# Varying an antibody Fv against an EF-hand domain-containing protein

The antibody covered two helices of its target, an EF-hand domain-containing protein, and the short loop joining them. Acidic side chains lined the first helix, while arginines dominated its end, the loop and the second helix. All structures and binding effects described here came from computation, and none was measured in an experiment.

Target sequence: MPAAWTDKDERMYDHVKDSELDRGRSEDRAEEIAGRTVNKHRREEGRTPNKTTQGTGNPTSSLEDRTKDELYNRAKELDIDGRSKMTKEELIDAIRDRQ

Starting Fv: VH: QITLKESGPTLVKPTQTLTLTCTVSGFSLTEYAVNWIRQPPGKALEWLGVIGPASIELYNAAFMSRLTITKDNSKNQVVLTMNNMDPVDTATYYCARDFIVNRSDSFDYWGQGTLVTVSS VL: DIQMTQSPSSLSASVGDRVTITCKASQDISKYLAWYQQKPGKAPKLLIYDASSRYTGVPDRFSGSGYGTDFTFTISSLQPEDIATYFCQQEYSATITFGQGTKLEIK

Co-folded model of the target and the binder:
């Protein structure tokens, strides 16, 4: 059952997020760390058929939340031409086209 | 002047509980998180855990069943308690202050460290 | 946990040499990497954060670069006081991990 987090998973998420916020991380960064921590823990507790594709921490829906620098570096990994002249929105579109 | 200093016993017997105190100066525990990190002889550093300004604790999963980190803001002290010590826990123990810039997390000020030996 | 593998384990170089140390992460950690210097019997000192940003007061002969999984730390002109062990640290995950270190000696 890959979709539903248990109450224990939600408490772990909240606790990790709260700790990262307390340390001074941005909300976006705290949420990334918390989500990754819960997904890693869920993967270790149970075998899932999707953990090599889904449990790698590749949330494609989060591209809009990334900085332009992060998107630029992703575009570089994908060998996208003209990336140095692109806006953030253009980088997101180009990355989605290549994925 | 920013300083951190670890104090506590240097020799602990197997199964005993280790208690170390980090005394800080030059910054407030209500503003900066403090971490515990250890280094076994000749090995890599191992992060143990952190306590933040609002006293929210986070532990390395490998140690969390045995660790408690607490603090007293008015005494400028952060306390590590580690239960059921074993000879493999022999290490130099450090406290270190968080340095958070943008989205990064690193440690800009460290204590001098204290060697804790666990043996019969 | 994210493993950090440094290369080489030790190296020997002359004063004035350019020194390069690499750190490889077991997964993509974006730019979230720090470098430390540790002299014998002393605590680590932060040199580089966010892969390439120098911490305050760090001489400009120390630099870092990289993104994703492959990171490089460089001393442009080795000085006698640079004898130390150098460590990388990932800042990507909640569980912080460190490289095993590179011991740097002067010939």

Numbering runs sequentially along each chain rather than following an antibody scheme. Binder residues carry the label VH or VL, and unlabelled residues belong to the target.

In the starting model, CDR-H2 lay along the first helix from His15 to Asp22. VH Asn35, VH Val50, VH Asp98 and VH Asp105 gathered around Arg23. CDR-H3 and the light chain shared Arg25 and Arg29, and the light chain continued along the second helix to Arg36 and Lys40. Each variant was built on the best design so far and compared with it.

1. VH A54K left predicted affinity about the same. This CDR-H2 position kept its main-chain hydrogen bond to Asp22, a bond that needs no particular side chain. The lysine also rested against Asp22 but formed no salt bridge, and the mutation was not kept.

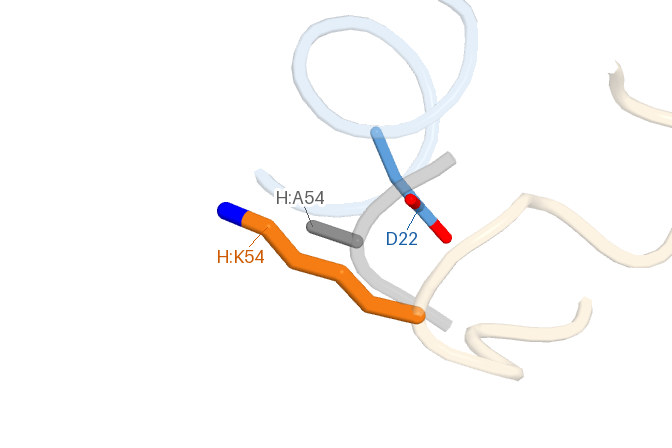
VH A54K beside Asp22, with the old side chain in gray, the new one in orange and the target in blue. These views use one predicted model apiece and draw its polar contacts as dashes; the text counts only contacts that most of the models share.

2. VH G52N/E57S was predicted to bind far more weakly. In CDR-H2, VH Gly52 had grazed Asp22, and the backbone of VH Glu57 had hydrogen-bonded to His15. The variant could not be placed reliably on the target. There may be little room for a side chain at VH position 52, though either mutation could have been responsible.

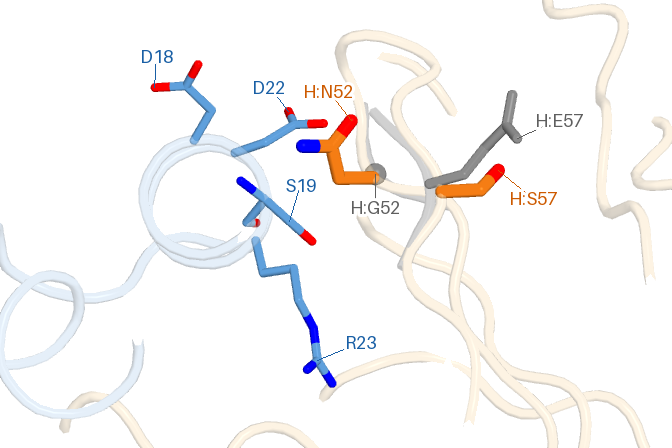
VH G52N/E57S laid onto the earlier design's pose, with Asp18, Ser19, Asp22 and Arg23.

3. VH R103D increased predicted affinity greatly. The CDR-H3 arginine had made a backbone hydrogen bond to Arg25 and leaned against Arg29. Aspartate kept both contacts and settled against Ser26, hydrogen-bonding to its side chain and backbone. Nearby, VL Glu91 gained a salt bridge to Arg25, while VH Asp105 no longer sat near the like-charged Glu20 or pressed against Arg25. A short acid probably suited this arginine-rich patch better than another positive charge. This became the best design so far.

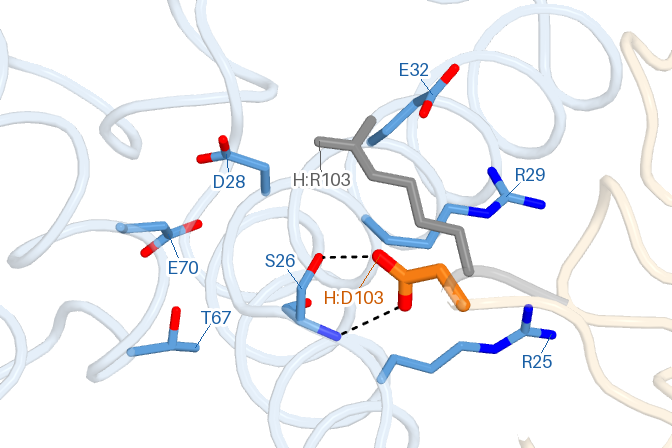
VH R103D with Arg25, Ser26, Asp28, Arg29, Glu32, Thr67 and Glu70.

4. VH D98N/I100F had a large negative predicted effect. In CDR-H3, VH Asp98 had formed a salt bridge with Arg23, which the neutral asparagine hardly contacted. Phenylalanine lay more fully against Arg23 and Gly24 than isoleucine had, but VL Glu91 lost its backbone hydrogen bond to Arg29. The missing charge pair is a plausible cause, although the mutations were not tested separately.

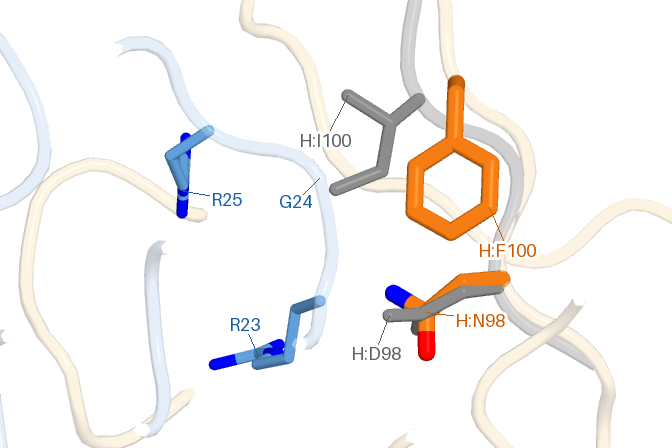
VH D98N/I100F with Arg23, Gly24 and Arg25.

5. VH A54K/S55G was predicted to bind more tightly. The lysine again added side-chain contact with Asp22 to the existing backbone bond, while glycine, like the serine before it, only brushed that residue. Since VH A54K alone had been neutral in the starting design, the glycine or the pairing may have mattered, perhaps by easing the CDR-H2 turn. Both mutations were carried forward.

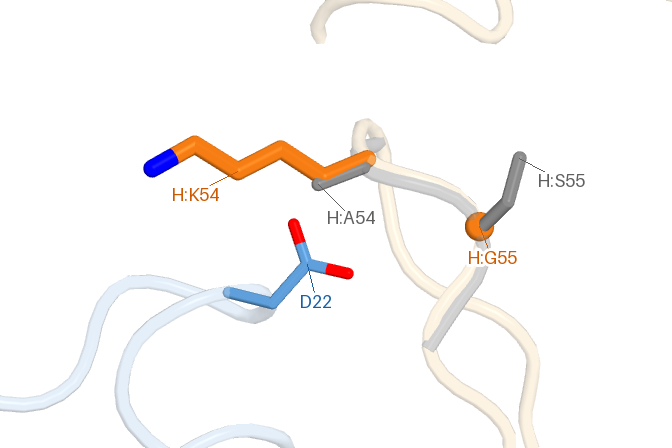
VH A54K/S55G beside Asp22.

6. With VH D103S, computed binding went down sharply. Serine lost the aspartate's hydrogen bonds to Arg25 and Ser26 and kept only faint contact with Arg25 and Arg29, while VH Asp105 pressed against Arg25 again. Being small and polar was apparently not enough at this position.

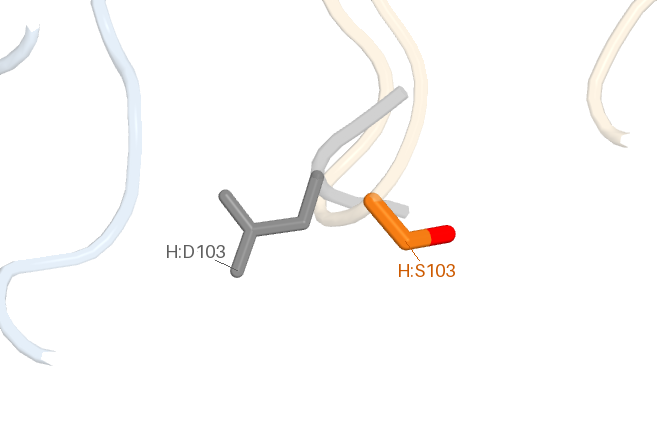
VH D103S, with the old binder laid onto the new pose and no target residue close enough to draw.

7. VH A33E/G55K was predicted to impair binding severely. VH Ala33 in CDR-H1 had sat at the edge of Arg23, and VH Gly55 at the edge of Asp22. The new charges looked complementary on paper, yet no dependable binding arrangement emerged. Crowding by the longer side chains is one possible explanation.

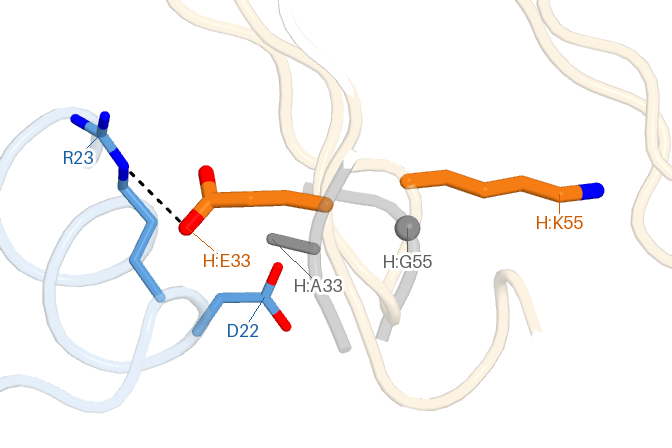
VH A33E/G55K with Asp22 and Arg23.

8. VH D103I/VL I96L decreased predicted affinity greatly. Isoleucine preserved the backbone bond to Arg25, but its nonpolar side chain gave up the contacts with Ser26 and Arg29. The binder shifted, VL Glu91 lost its salt bridge to Arg25, and VH Asp105 came near Glu20 again. VL position 96 in CDR-L3 only skimmed Arg23 before and after, so losing the aspartate seems the likelier cause.

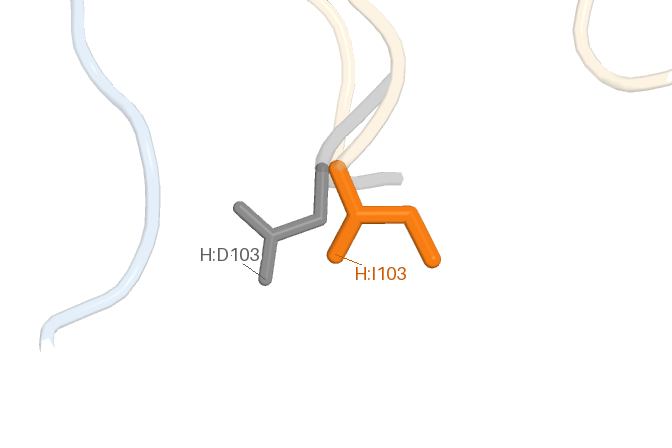
VH D103I, with the old binder laid onto the new pose and no target residue within drawing range.

9. VH K54R/E57Q made little difference to computed binding. Arginine added salt bridges to Asp18 and Asp22, glutamine preserved the backbone bond to His15, and the binder moved on the target. The contacts do not explain why the new charge pairs brought no gain. Neither mutation was kept.

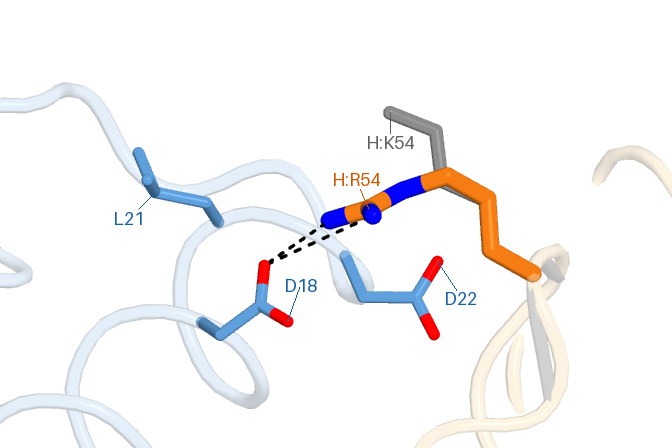
VH K54R with Asp18, Leu21 and Asp22.

10. For VH D105W/VL E91W/VL I96Y, the predicted effect was strongly negative. Both tryptophans lay against Arg25, at the cost of the salt bridges from VH Asp105 to Arg23 and Arg25 and from VL Glu91 to Arg25. The backbone bonds from VL position 91 to Arg25 and Arg29 also disappeared. In the shifted complex, VL Tyr96 hydrogen-bonded to Glu20 and VL Ala94 to Thr37, while VL Asp1 approached the like-charged Glu44. Added bulk and lost polar contacts may both have contributed.

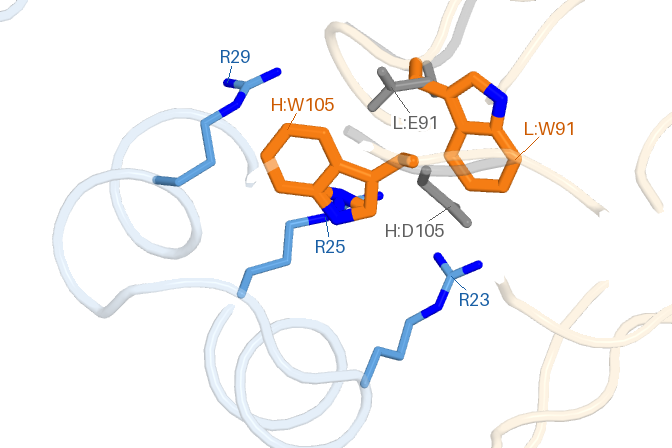
VH D105W/VL E91W with Arg23, Arg25 and Arg29, the old binder laid onto the new pose.

11. VH G52Y/VL E91D/VL Y92Q was predicted to bind much more weakly. It replaced the glycine beside Asp22, shortened the CDR-L3 acid that paired with Arg25, and removed the tyrosine that lay against and hydrogen-bonded to Arg36. The resulting complex was too uncertain to interpret. As in variant 2, losing VH Gly52 was only one of the suspects.

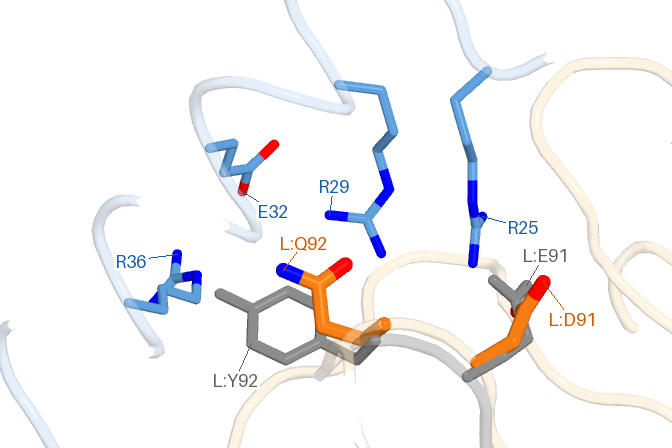
VL E91D/Y92Q laid onto the earlier design's pose, with Arg25, Arg29, Glu32 and Arg36.

12. VH I100L/VH D105L/VL Y32R was predicted to improve binding. As the binder repositioned, VH Leu100 fitted against Gly24 and Arg25, which isoleucine had scarcely reached. VH Leu105 traded salt bridges to Arg23 and Arg25 for nonpolar contact with both. In CDR-L1, VL Arg32 stayed against Arg29 as the tyrosine had, despite bringing positive charge near Arg25 and Arg29. Arginine has a hydrocarbon stem that leucine can cover, which may explain the gain, though no single mutation can be credited. All three were carried forward.

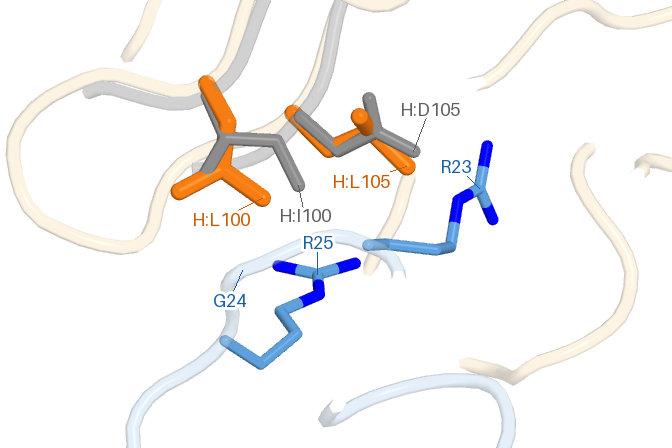
VH I100L/D105L with Arg23, Gly24 and Arg25.

13. Predicted affinity decreased with VH D103Y. The ring still rested on Ser26, but the hydrogen bonds to Arg25 and Ser26 were gone, as was the contact with Arg29. Aspartate had now outranked arginine, serine, isoleucine and tyrosine, suggesting that this site favored a compact, negatively charged hydrogen-bond acceptor.

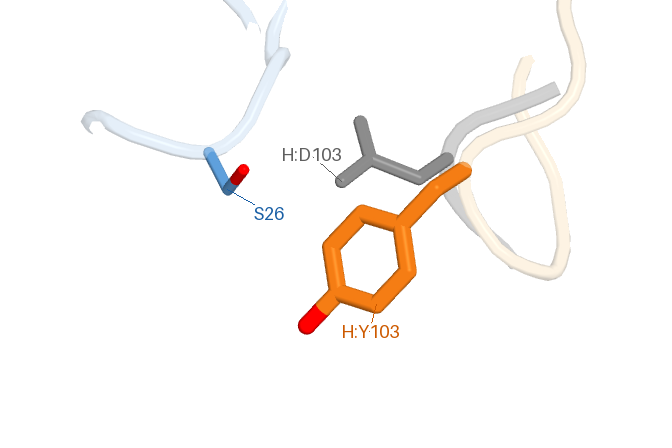
VH D103Y beside Ser26, with the old binder laid onto the new pose.

14. VH S104Q/VH L105E/VL R32Y lowered computed binding. Glutamine, like serine, made only marginal contact with Arg25, and the restored tyrosine hydrogen-bonded to Arg29. Glutamate replaced the leucine's nonpolar contacts with salt bridges to Arg23 and Arg25, but it also sat close to Glu20. That repulsion, and the cost of stripping water from a charge, may have outweighed the new bonds.

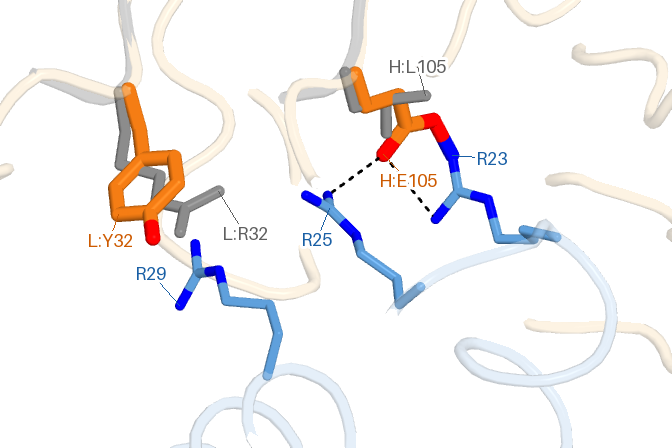
VH L105E/VL R32Y with Arg23, Arg25 and Arg29.

15. VH L105P/VL A94G had a negative predicted effect. Proline kept the leucine's contact with Arg25 but not with Arg23, and the CDR-L3 glycine, like alanine, made only glancing contacts. The binder shifted, breaking the hydrogen bonds from VH Asn35 to Arg23 and from the VL Glu91 backbone to Arg25 and Arg29. New contacts from VH Gly55 to Asp22 and from VL Ser93 to Arg36 apparently did not compensate. Both mutations alter backbone flexibility, so either could have unsettled the loops.

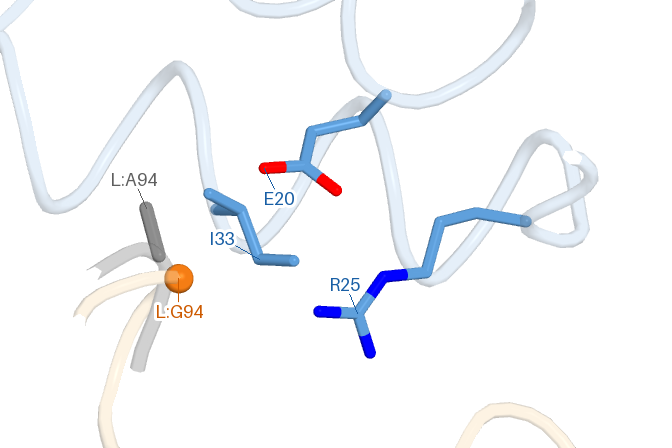
VL A94G with Glu20, Arg25 and Ile33, the old binder laid onto the new pose.

16. VL Q27G left computed binding essentially unchanged. Neither residue at this CDR-L1 position made lasting contact with the target, which fits a neutral result. The mutation was not kept.

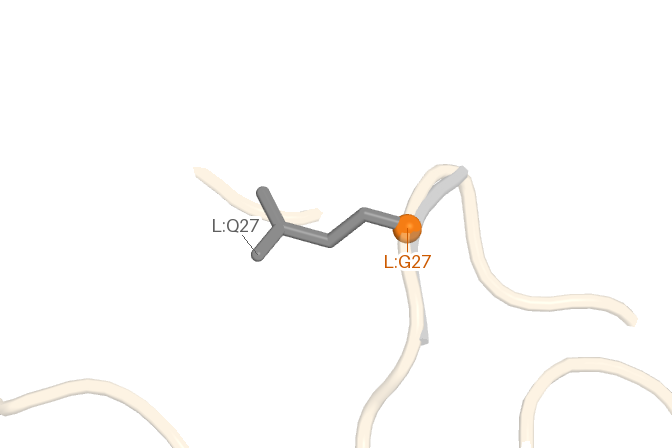
VL Q27G, with the old binder laid onto the new pose and no target residue near enough to show.

17. The predicted effect of VL S93D was about neutral. The CDR-L3 serine had lightly touched Arg29 and Ile33, whereas aspartate formed a salt bridge with Arg36. The binder shifted, and VH Leu100 gained contact with Arg23. Competition from water may have left the new charge pair worth little, and the best design so far stood.

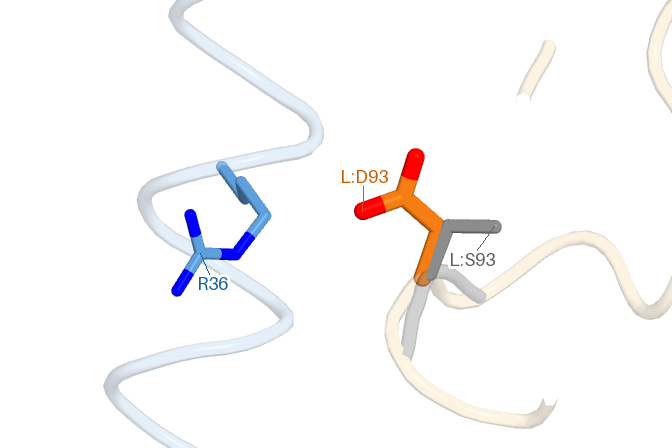
VL S93D beside Arg36, with the old binder laid onto the new pose.

18. VL R32H was predicted to bind about as tightly as the best design so far. Histidine removed the like-charge pairing with Arg25 and Arg29, stayed against Arg29 and hydrogen-bonded to it. VH Leu100 gained contact with Arg23, while VL Tyr92 reached Arg29 and hydrogen-bonded to Glu32. These favorable-looking contacts leave the tie unexplained, but arginine did not seem essential at this position. The mutation was not adopted.

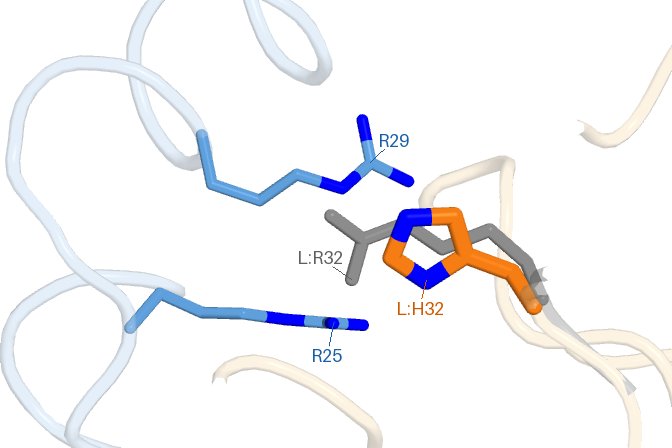
VL R32H with Arg25 and Arg29.

The best design overall was variant 12, carrying VH A54K/S55G/I100L/R103D/D105L and VL Y32R. It was predicted to bind far more tightly than the starting Fv, and its interface was modelled with confidence.

Final Fv: VH: QITLKESGPTLVKPTQTLTLTCTVSGFSLTEYAVNWIRQPPGKALEWLGVIGPKGIELYNAAFMSRLTITKDNSKNQVVLTMNNMDPVDTATYYCARDFLVNDSLSFDYWGQGTLVTVSS VL: DIQMTQSPSSLSASVGDRVTITCKASQDISKRLAWYQQKPGKAPKLLIYDASSRYTGVPDRFSGSGYGTDFTFTISSLQPEDIATYFCQQEYSATITFGQGTKLEIK

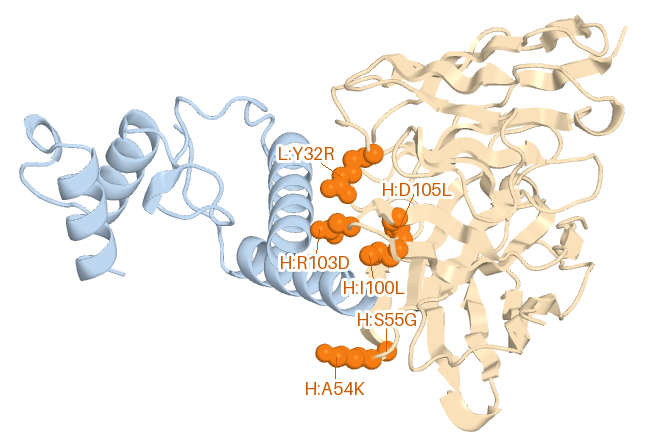
The whole final complex, with the target in pale blue, the binder in pale orange and the side chains that differ from the start as orange spheres.

Against this target, the predictions favored a mix of well-placed acids and nonpolar side chains around Arg23, Arg25 and Arg29. The clearest preference was for aspartate at VH position 103, hydrogen-bonded to Arg25 and Ser26. Variants with several mutations gave less direct support for keeping VH Asp98 paired with Arg23 and VL Glu91 with Arg25, and for leucines at VH positions 100 and 105.

On one side of this core, the favored design held the first helix through CDR-H2 backbone bonds and the nonpolar VH Pro53, VH Ile56 and VH Leu58, with glycines at VH positions 52 and 55. On the other, VL Tyr92 held Arg36 and VL Asp1 paired with Lys40.

The predictions argued against replacing VH Asp103 and, less conclusively, against larger residues at VH positions 33, 52 and 55, bulky aromatics in the core, and an acid or proline at VH position 105. Extra salt bridges to Asp18, Asp22 or Arg36 brought no clear predicted gain, so an opposite charge nearby was not reason enough for a mutation.